The target is integration host factor subunit beta from Alphaproteobacteria, part of a protein that bends DNA. The site is a largely nonpolar surface formed by its helices and neighbouring strands, with charged residues around the edge.

Target sequence: MTKSELIAQLAAENPHLRQQDIDLIVATIFEEVTAALARGQRVELRGFGAFSTKRRDPRLGRNPRTGEAVEVSAKAVPYFKPGKELRERVNEGTKPRPAAARRAAVPA

The starting binder has 71 residues, with two helices and a short strand between them: SKEEAEREMEEVAAAITEIMNRAAARQGRPGEPQEFRFEYEEDDSPETRRRYLEEFLRTMTREGIRALEAQ

Computed backbone of the complex, before any changes:
Amino acid sequence: MTKSELIAQLAAENPHLRQQDIDLIVATIFEEVTAALARGQRVELRGFGAFSTKRRDPRLGRNPRTGEAVEVSAKAVPYFKPGKELRERVNEGTKPRPAAARRAAVPA
Amino acid sequence: SKEEAEREMEEVAAAITEIMNRAAARQGRPGEPQEFRFEYEEDDSPETRRRYLEEFLRTMTREGIRALEAQ
Repeated sequence: MTKSELIAQLAAENPHLRQQDIDLIVATIFEEVTAALARGQRVELRGFGAFSTKRRDPRLGRNPRTGEAVEVSAKAVPYFKPGKELRERVNEGTKPRPAAARRAAVPA
Repeated sequence: SKEEAEREMEEVAAAITEIMNRAAARQGRPGEPQEFRFEYEEDDSPETRRRYLEEFLRTMTREGIRALEAQ
């Protein structure tokens, strides 16, 4: 599924919205996510998951010409981590799990 | 089909990366490298990964609508 196909599918699920509206909506939420992550914050979406950043180890950099400490930019890598409810919903589609799935998750 | 699922996830992640980099530029942070990634388990099936993608994009749309309505 391409991005365009998915946007068209989302537009079909929201018939009062045009594809351009879906594009704008997606851009809007990611602007908010990006701003929060730039501040080192998390964005949690209820029943779904959370966006967070992990710093890749910044190369401790020194300017080899001057010996000056150089800030090698920490790479802020945004991640989306699925939450418990999303994982349960997706796994129910692959195999039905009663309370036993919760018990297995607890002892781990 | 597992190669297809991985390709789909990579394509969406790249699109999100572009969106987030554009957002960073609008926020006065041009050129800050962002490489958006989905965190999934290695033993997730291709179907499971596809369902994550579908749920992710549907949820993003709903949250975006809420954000616009809430101003």

Nothing here is measured; all structures and outcomes come from computational prediction.

Would you keep or drop a design with R to V at position 51, E to L at position 54 and I to S at position 65? Drop it; predicted binding suffers badly. In the starting binder, R51 touches target V90 and hydrogen-bonds to the G93 backbone, E54 grazes target M1, and I65 rests on target I25. The variant has no reliable placement, and no single edit can be blamed.

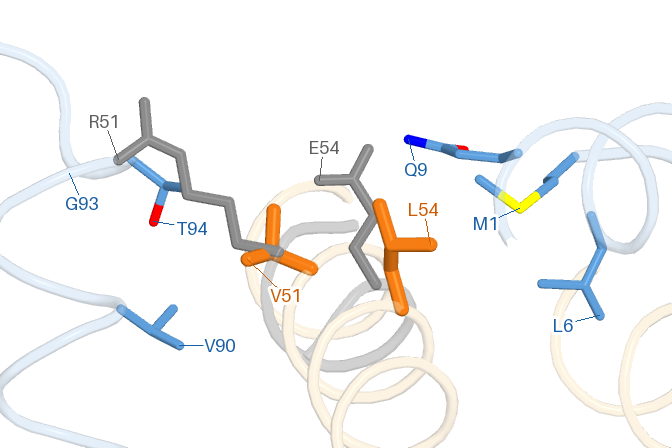
R to V at position 51 and E to L at position 54 near target M1, V90 and G93, with old side chains gray, new ones orange and target residues blue. Throughout, dashed lines are the polar contacts of just the one model drawn; the text goes by what most predictions agree on, which may be fewer bonds.

Is Y to F at position 40 favourable or unfavourable for predicted binding? Strongly unfavourable. Removing one hydroxyl leaves the complex uncertain, although this loop tyrosine makes no lasting target contact. The contacts do not explain it.

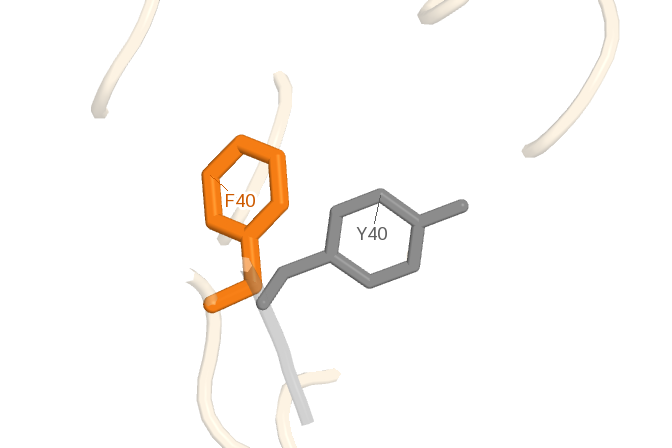
Y to F at position 40, with no target residue near enough to draw.

With E to D at position 11, R to F at position 26 and E to D at position 35, is the predicted binder stronger or weaker? Much weaker, with no dependable binding arrangement. Both glutamates only brush the target, whereas binder R26 forms a salt bridge with target E31. Phenylalanine cannot replace that pairing, which may contribute.

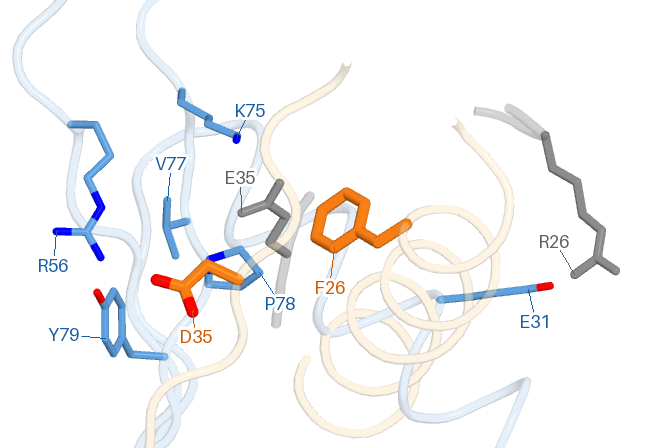
E to D at position 35 and R to F at position 26, overlaid on the earlier pose near target E31, K75, V77 and P78.

Which way does predicted affinity move with Q to Y at position 34 and T to E at position 59? Upward, and both edits enter the running best. The loop tyrosine keeps glutamine's contact with target P78 and adds target T34. The glutamate still touches target F48 and gains a salt bridge with target R89. Either could account for the gain.

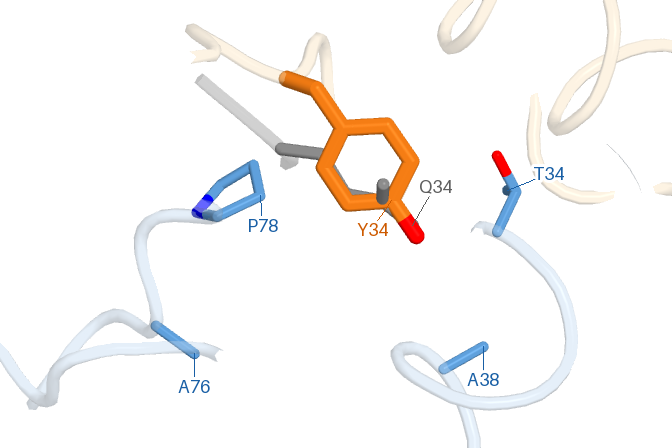
Q to Y at position 34 beside target T34, A38, A76 and P78.

Would you keep or drop F to A at position 56? Drop it; modelled binding falls sharply and the binder's placement becomes uncertain. This ring on the second helix nestles among target F48, F51 and F80. Alanine probably leaves a hole in that aromatic cluster.

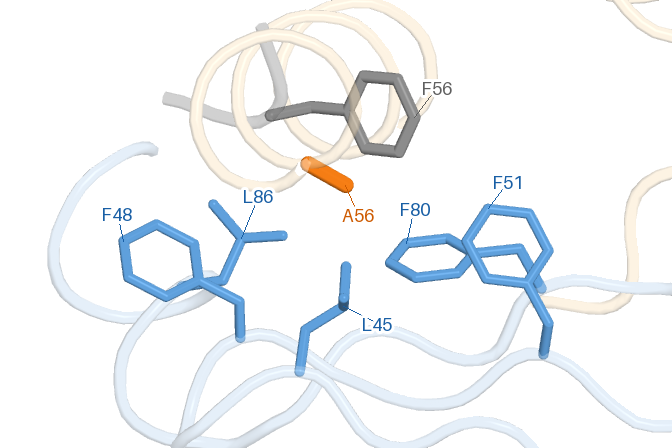
F to A at position 56 among target F48, F51 and F80.

Are E to Y at position 47, R to Q at position 51 and M to E at position 60 favourable together? They are predicted to be very unfavourable, giving no convincing complex. Binder E47 has no regular partner, R51 touches target V90, and M60 lies against target I29, F30 and F48. Burying a charge there is a plausible cost, though it is not tested alone.

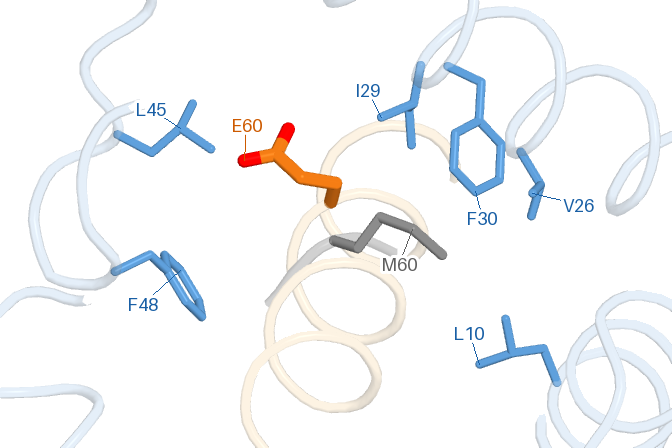
M to E at position 60 near target I29, F30, L45 and F48.

Do A to Y at position 15, R to K at position 26 and G to L at position 64 make a stronger or weaker binder? Far weaker, by prediction, with no settled pose. Binder A15 fits against target M1 and L6, G64 skims target I25 and I29, and R26 pairs with target E31. Lysine keeps the charge, so crowding at the two small residues is a reasonable suspect.

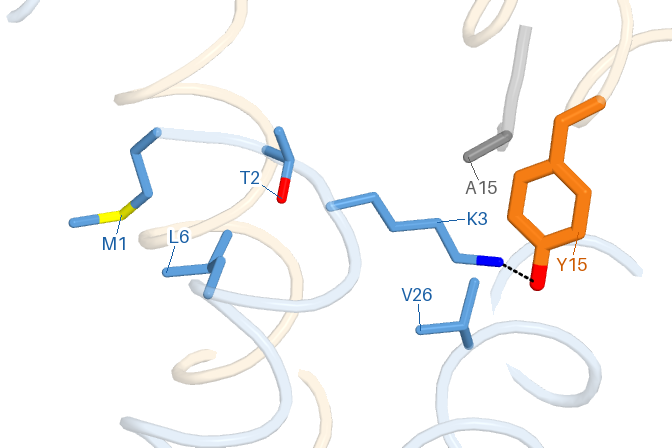
A to Y at position 15 near target M1, K3 and L6.

Where does computed affinity go with I to M at position 16? Steeply downward. Both side chains touch target F30, and some contacts form elsewhere, but binder A15 loses target M1 and L6, and binder E18 loses its hydrogen bond to the target K3 backbone. Branched isoleucine may seat the first helix better.

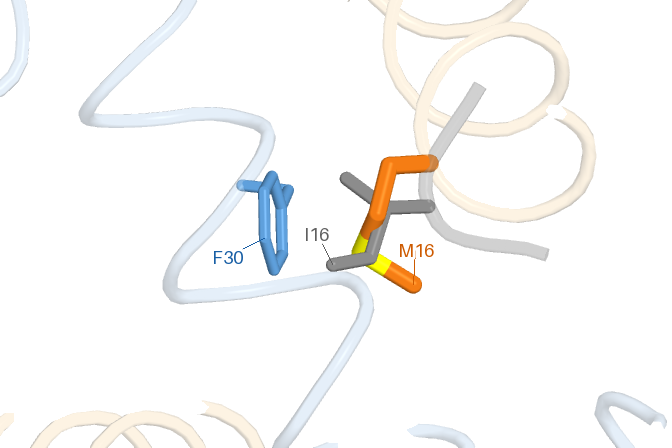
I to M at position 16 beside target F30.

Would you keep M to F at position 20 with F to I at position 36? Drop them; predicted binding is much poorer and the pose unresolved. Binder M20 touches target F30 and P78, while binder F36 spreads across target F51, P78, Y79 and F80. All remain nonpolar, so shape probably matters at one or both positions.

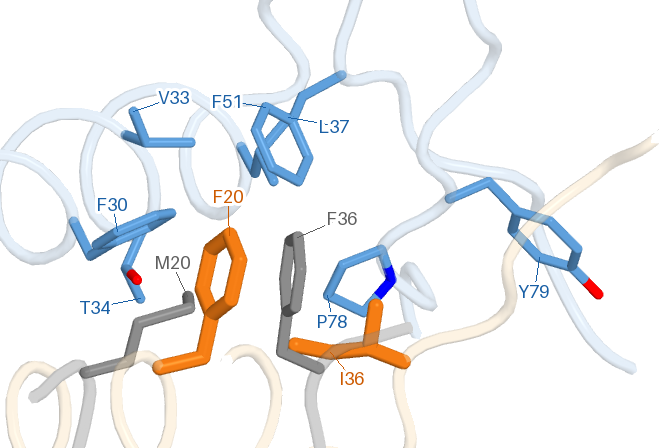
M to F at position 20 and F to I at position 36 near target F30, F51, P78 and Y79.

Is the combination of A to L at position 15, F to E at position 36 and R to P at position 51 favourable? It is highly unfavourable in the prediction, which finds no trustworthy pose. Leucine may crowd target M1 and L6, glutamate brings charge to the patch around target F51, and proline may distort the helix facing target V90.

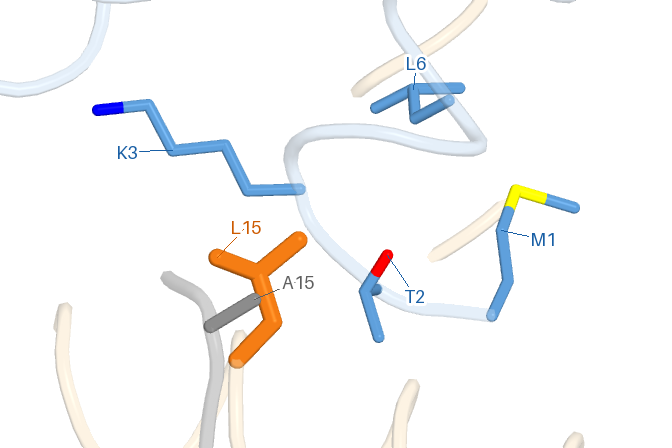
A to L at position 15 beside target M1, T2, K3 and L6.

Would you expect a stronger or weaker binder from I to R at position 65? Stronger in the model, so the edit joins the running best. Arginine keeps the contact with target I25 and also reaches target L17, probably using its long hydrocarbon stem while its charge stays exposed. The gain comes despite losing the bridge between binder E59 and target R89.

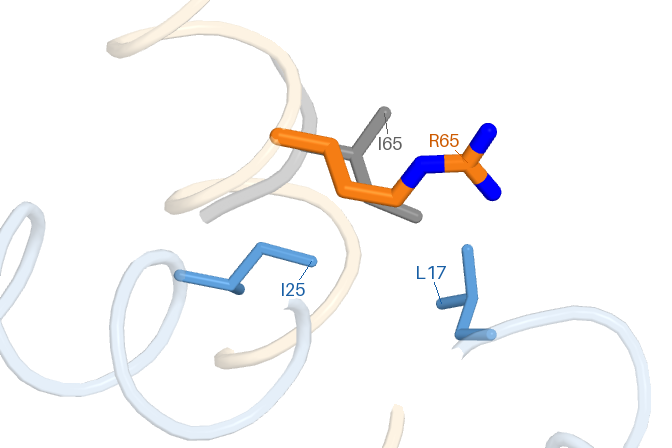
I to R at position 65 beside target L17 and I25.

Which direction does predicted affinity take with M to F at position 60? Downward. Methionine now touches target F30 and F51; the ring keeps F30, loses F51 and adds I25, V26, I29 and F48. Meanwhile binder E18 loses target K3 and binder M20 loses target T34, suggesting that the extra bulk displaces the first helix.

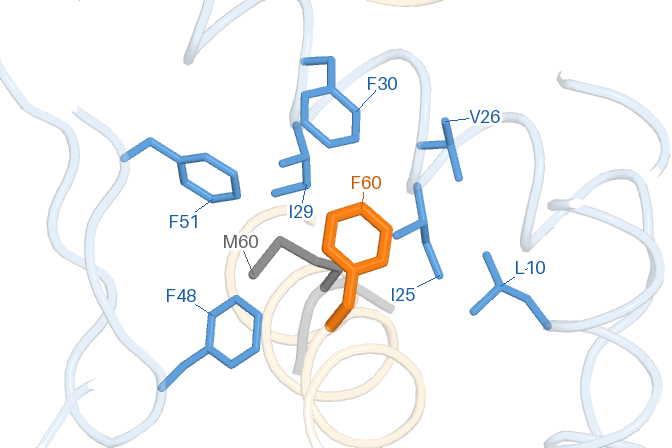
M to F at position 60 among target I25, V26, I29, F30, F48 and F51.

Would you keep or drop Y to I at position 52? Keep it in the running best; computed binding improves. Tyrosine touches target F80, P82 and L86, whereas isoleucine touches P82 and V90, and binder E55 gains target F48. A compact nonpolar side chain may let the helix settle better.

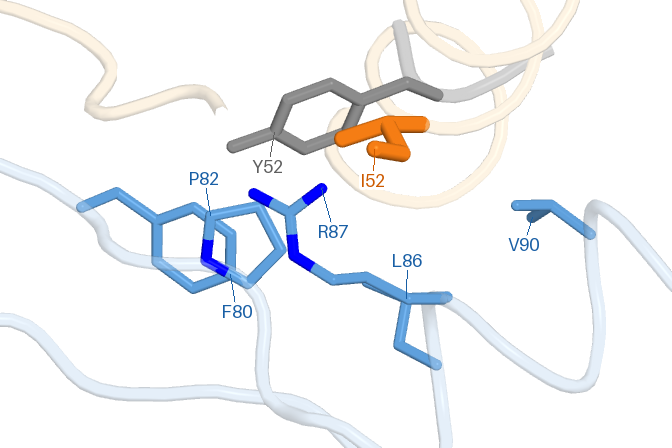
Y to I at position 52 near target F80, P82, L86 and V90.

Are E to Y at position 8, R to E at position 22 and Y to F at position 40 favourable or unfavourable? Favourable for predicted binding, and all three are carried forward. Binder position 8, lately without a partner, hydrogen-bonds to target Q9. Position 22 trades a like charge near target K3 for a salt bridge. Position 40 goes from grazing target R87 to resting on target P82. That last edit fares badly alone in the starting binder, so context appears to matter, and the credit cannot be divided.

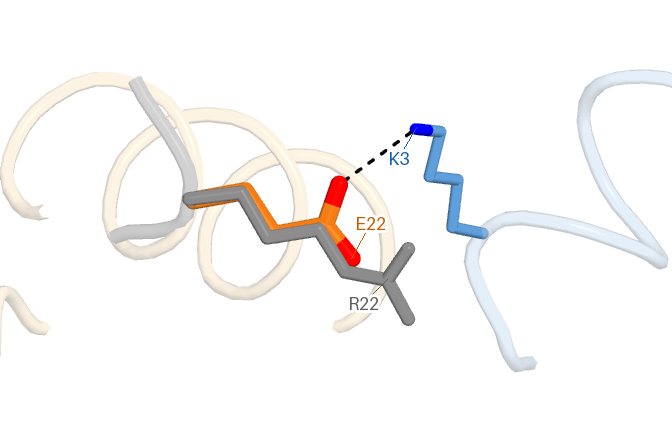
R to E at position 22 beside target K3.

Is the binder stronger or weaker with D to Y at position 44 and M to L at position 60? It is predicted to be much weaker. Tyrosine still touches target R87 but gives up aspartate's salt bridge. Leucine keeps target I29 and F30 but misses F51. Either loss could matter.

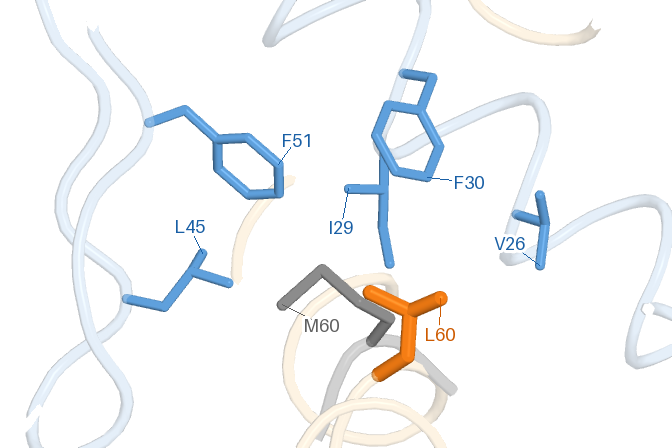
M to L at position 60 near target I29, F30 and F51.

How does modelled affinity move with F to Y at position 56 and M to R at position 60? Far downward. Tyrosine retains target F51 and F80 but loses F30 and F48. Arginine keeps target I29 and adds L45, but loses F30 and F51. Both bring polar groups into a greasy pocket, a likely penalty.

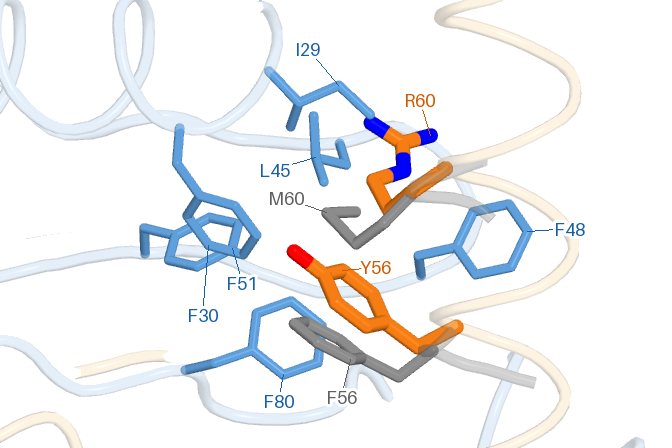
F to Y at position 56 and M to R at position 60 among target I29, F30, F48, F51 and F80.

The best design overall carries Y8, E22, Y34, F40, I52, E59 and R65. It has a confidently modelled interface and is predicted to bind far better than the start.

Final sequence: SKEEAERYMEEVAAAITEIMNEAAARQGRPGEPYEFRFEFEEDDSPETRRRILEEFLREMTREGRRALEAQ

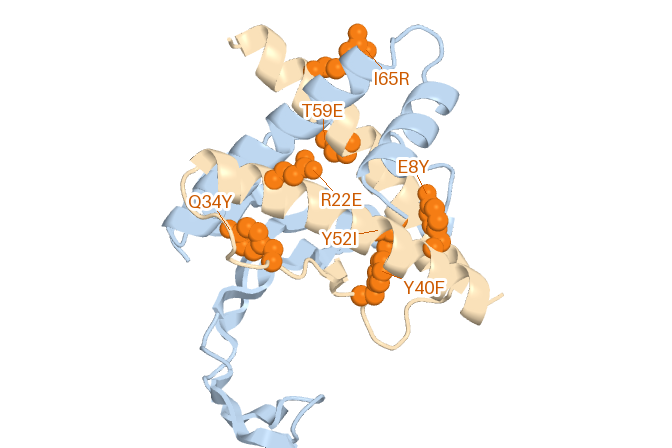
The final complex, with the target pale blue, the binder pale orange and side chains changed from the start as orange spheres.

What does this target want from a binder? The predictions favor a closely fitted nonpolar core, with binder I16, M20, F36, F56 and M60 covering target F30, F48, F51 and F80. Binder R37 and E39 pair their backbones with the target strand at P78 and F80. Around that core, the predictions favor compact isoleucine at binder position 52 and long arginine at 65. The best design also keeps alanine at 15 and matches charges, with binder E22, R26 and D44 facing target K3, E31 and R87. They argue against shrinking binder F56, replacing I16 or M60 with the alternatives tried, and probably against adding polar groups to the core. Extra contacts alone do not ensure better predicted binding.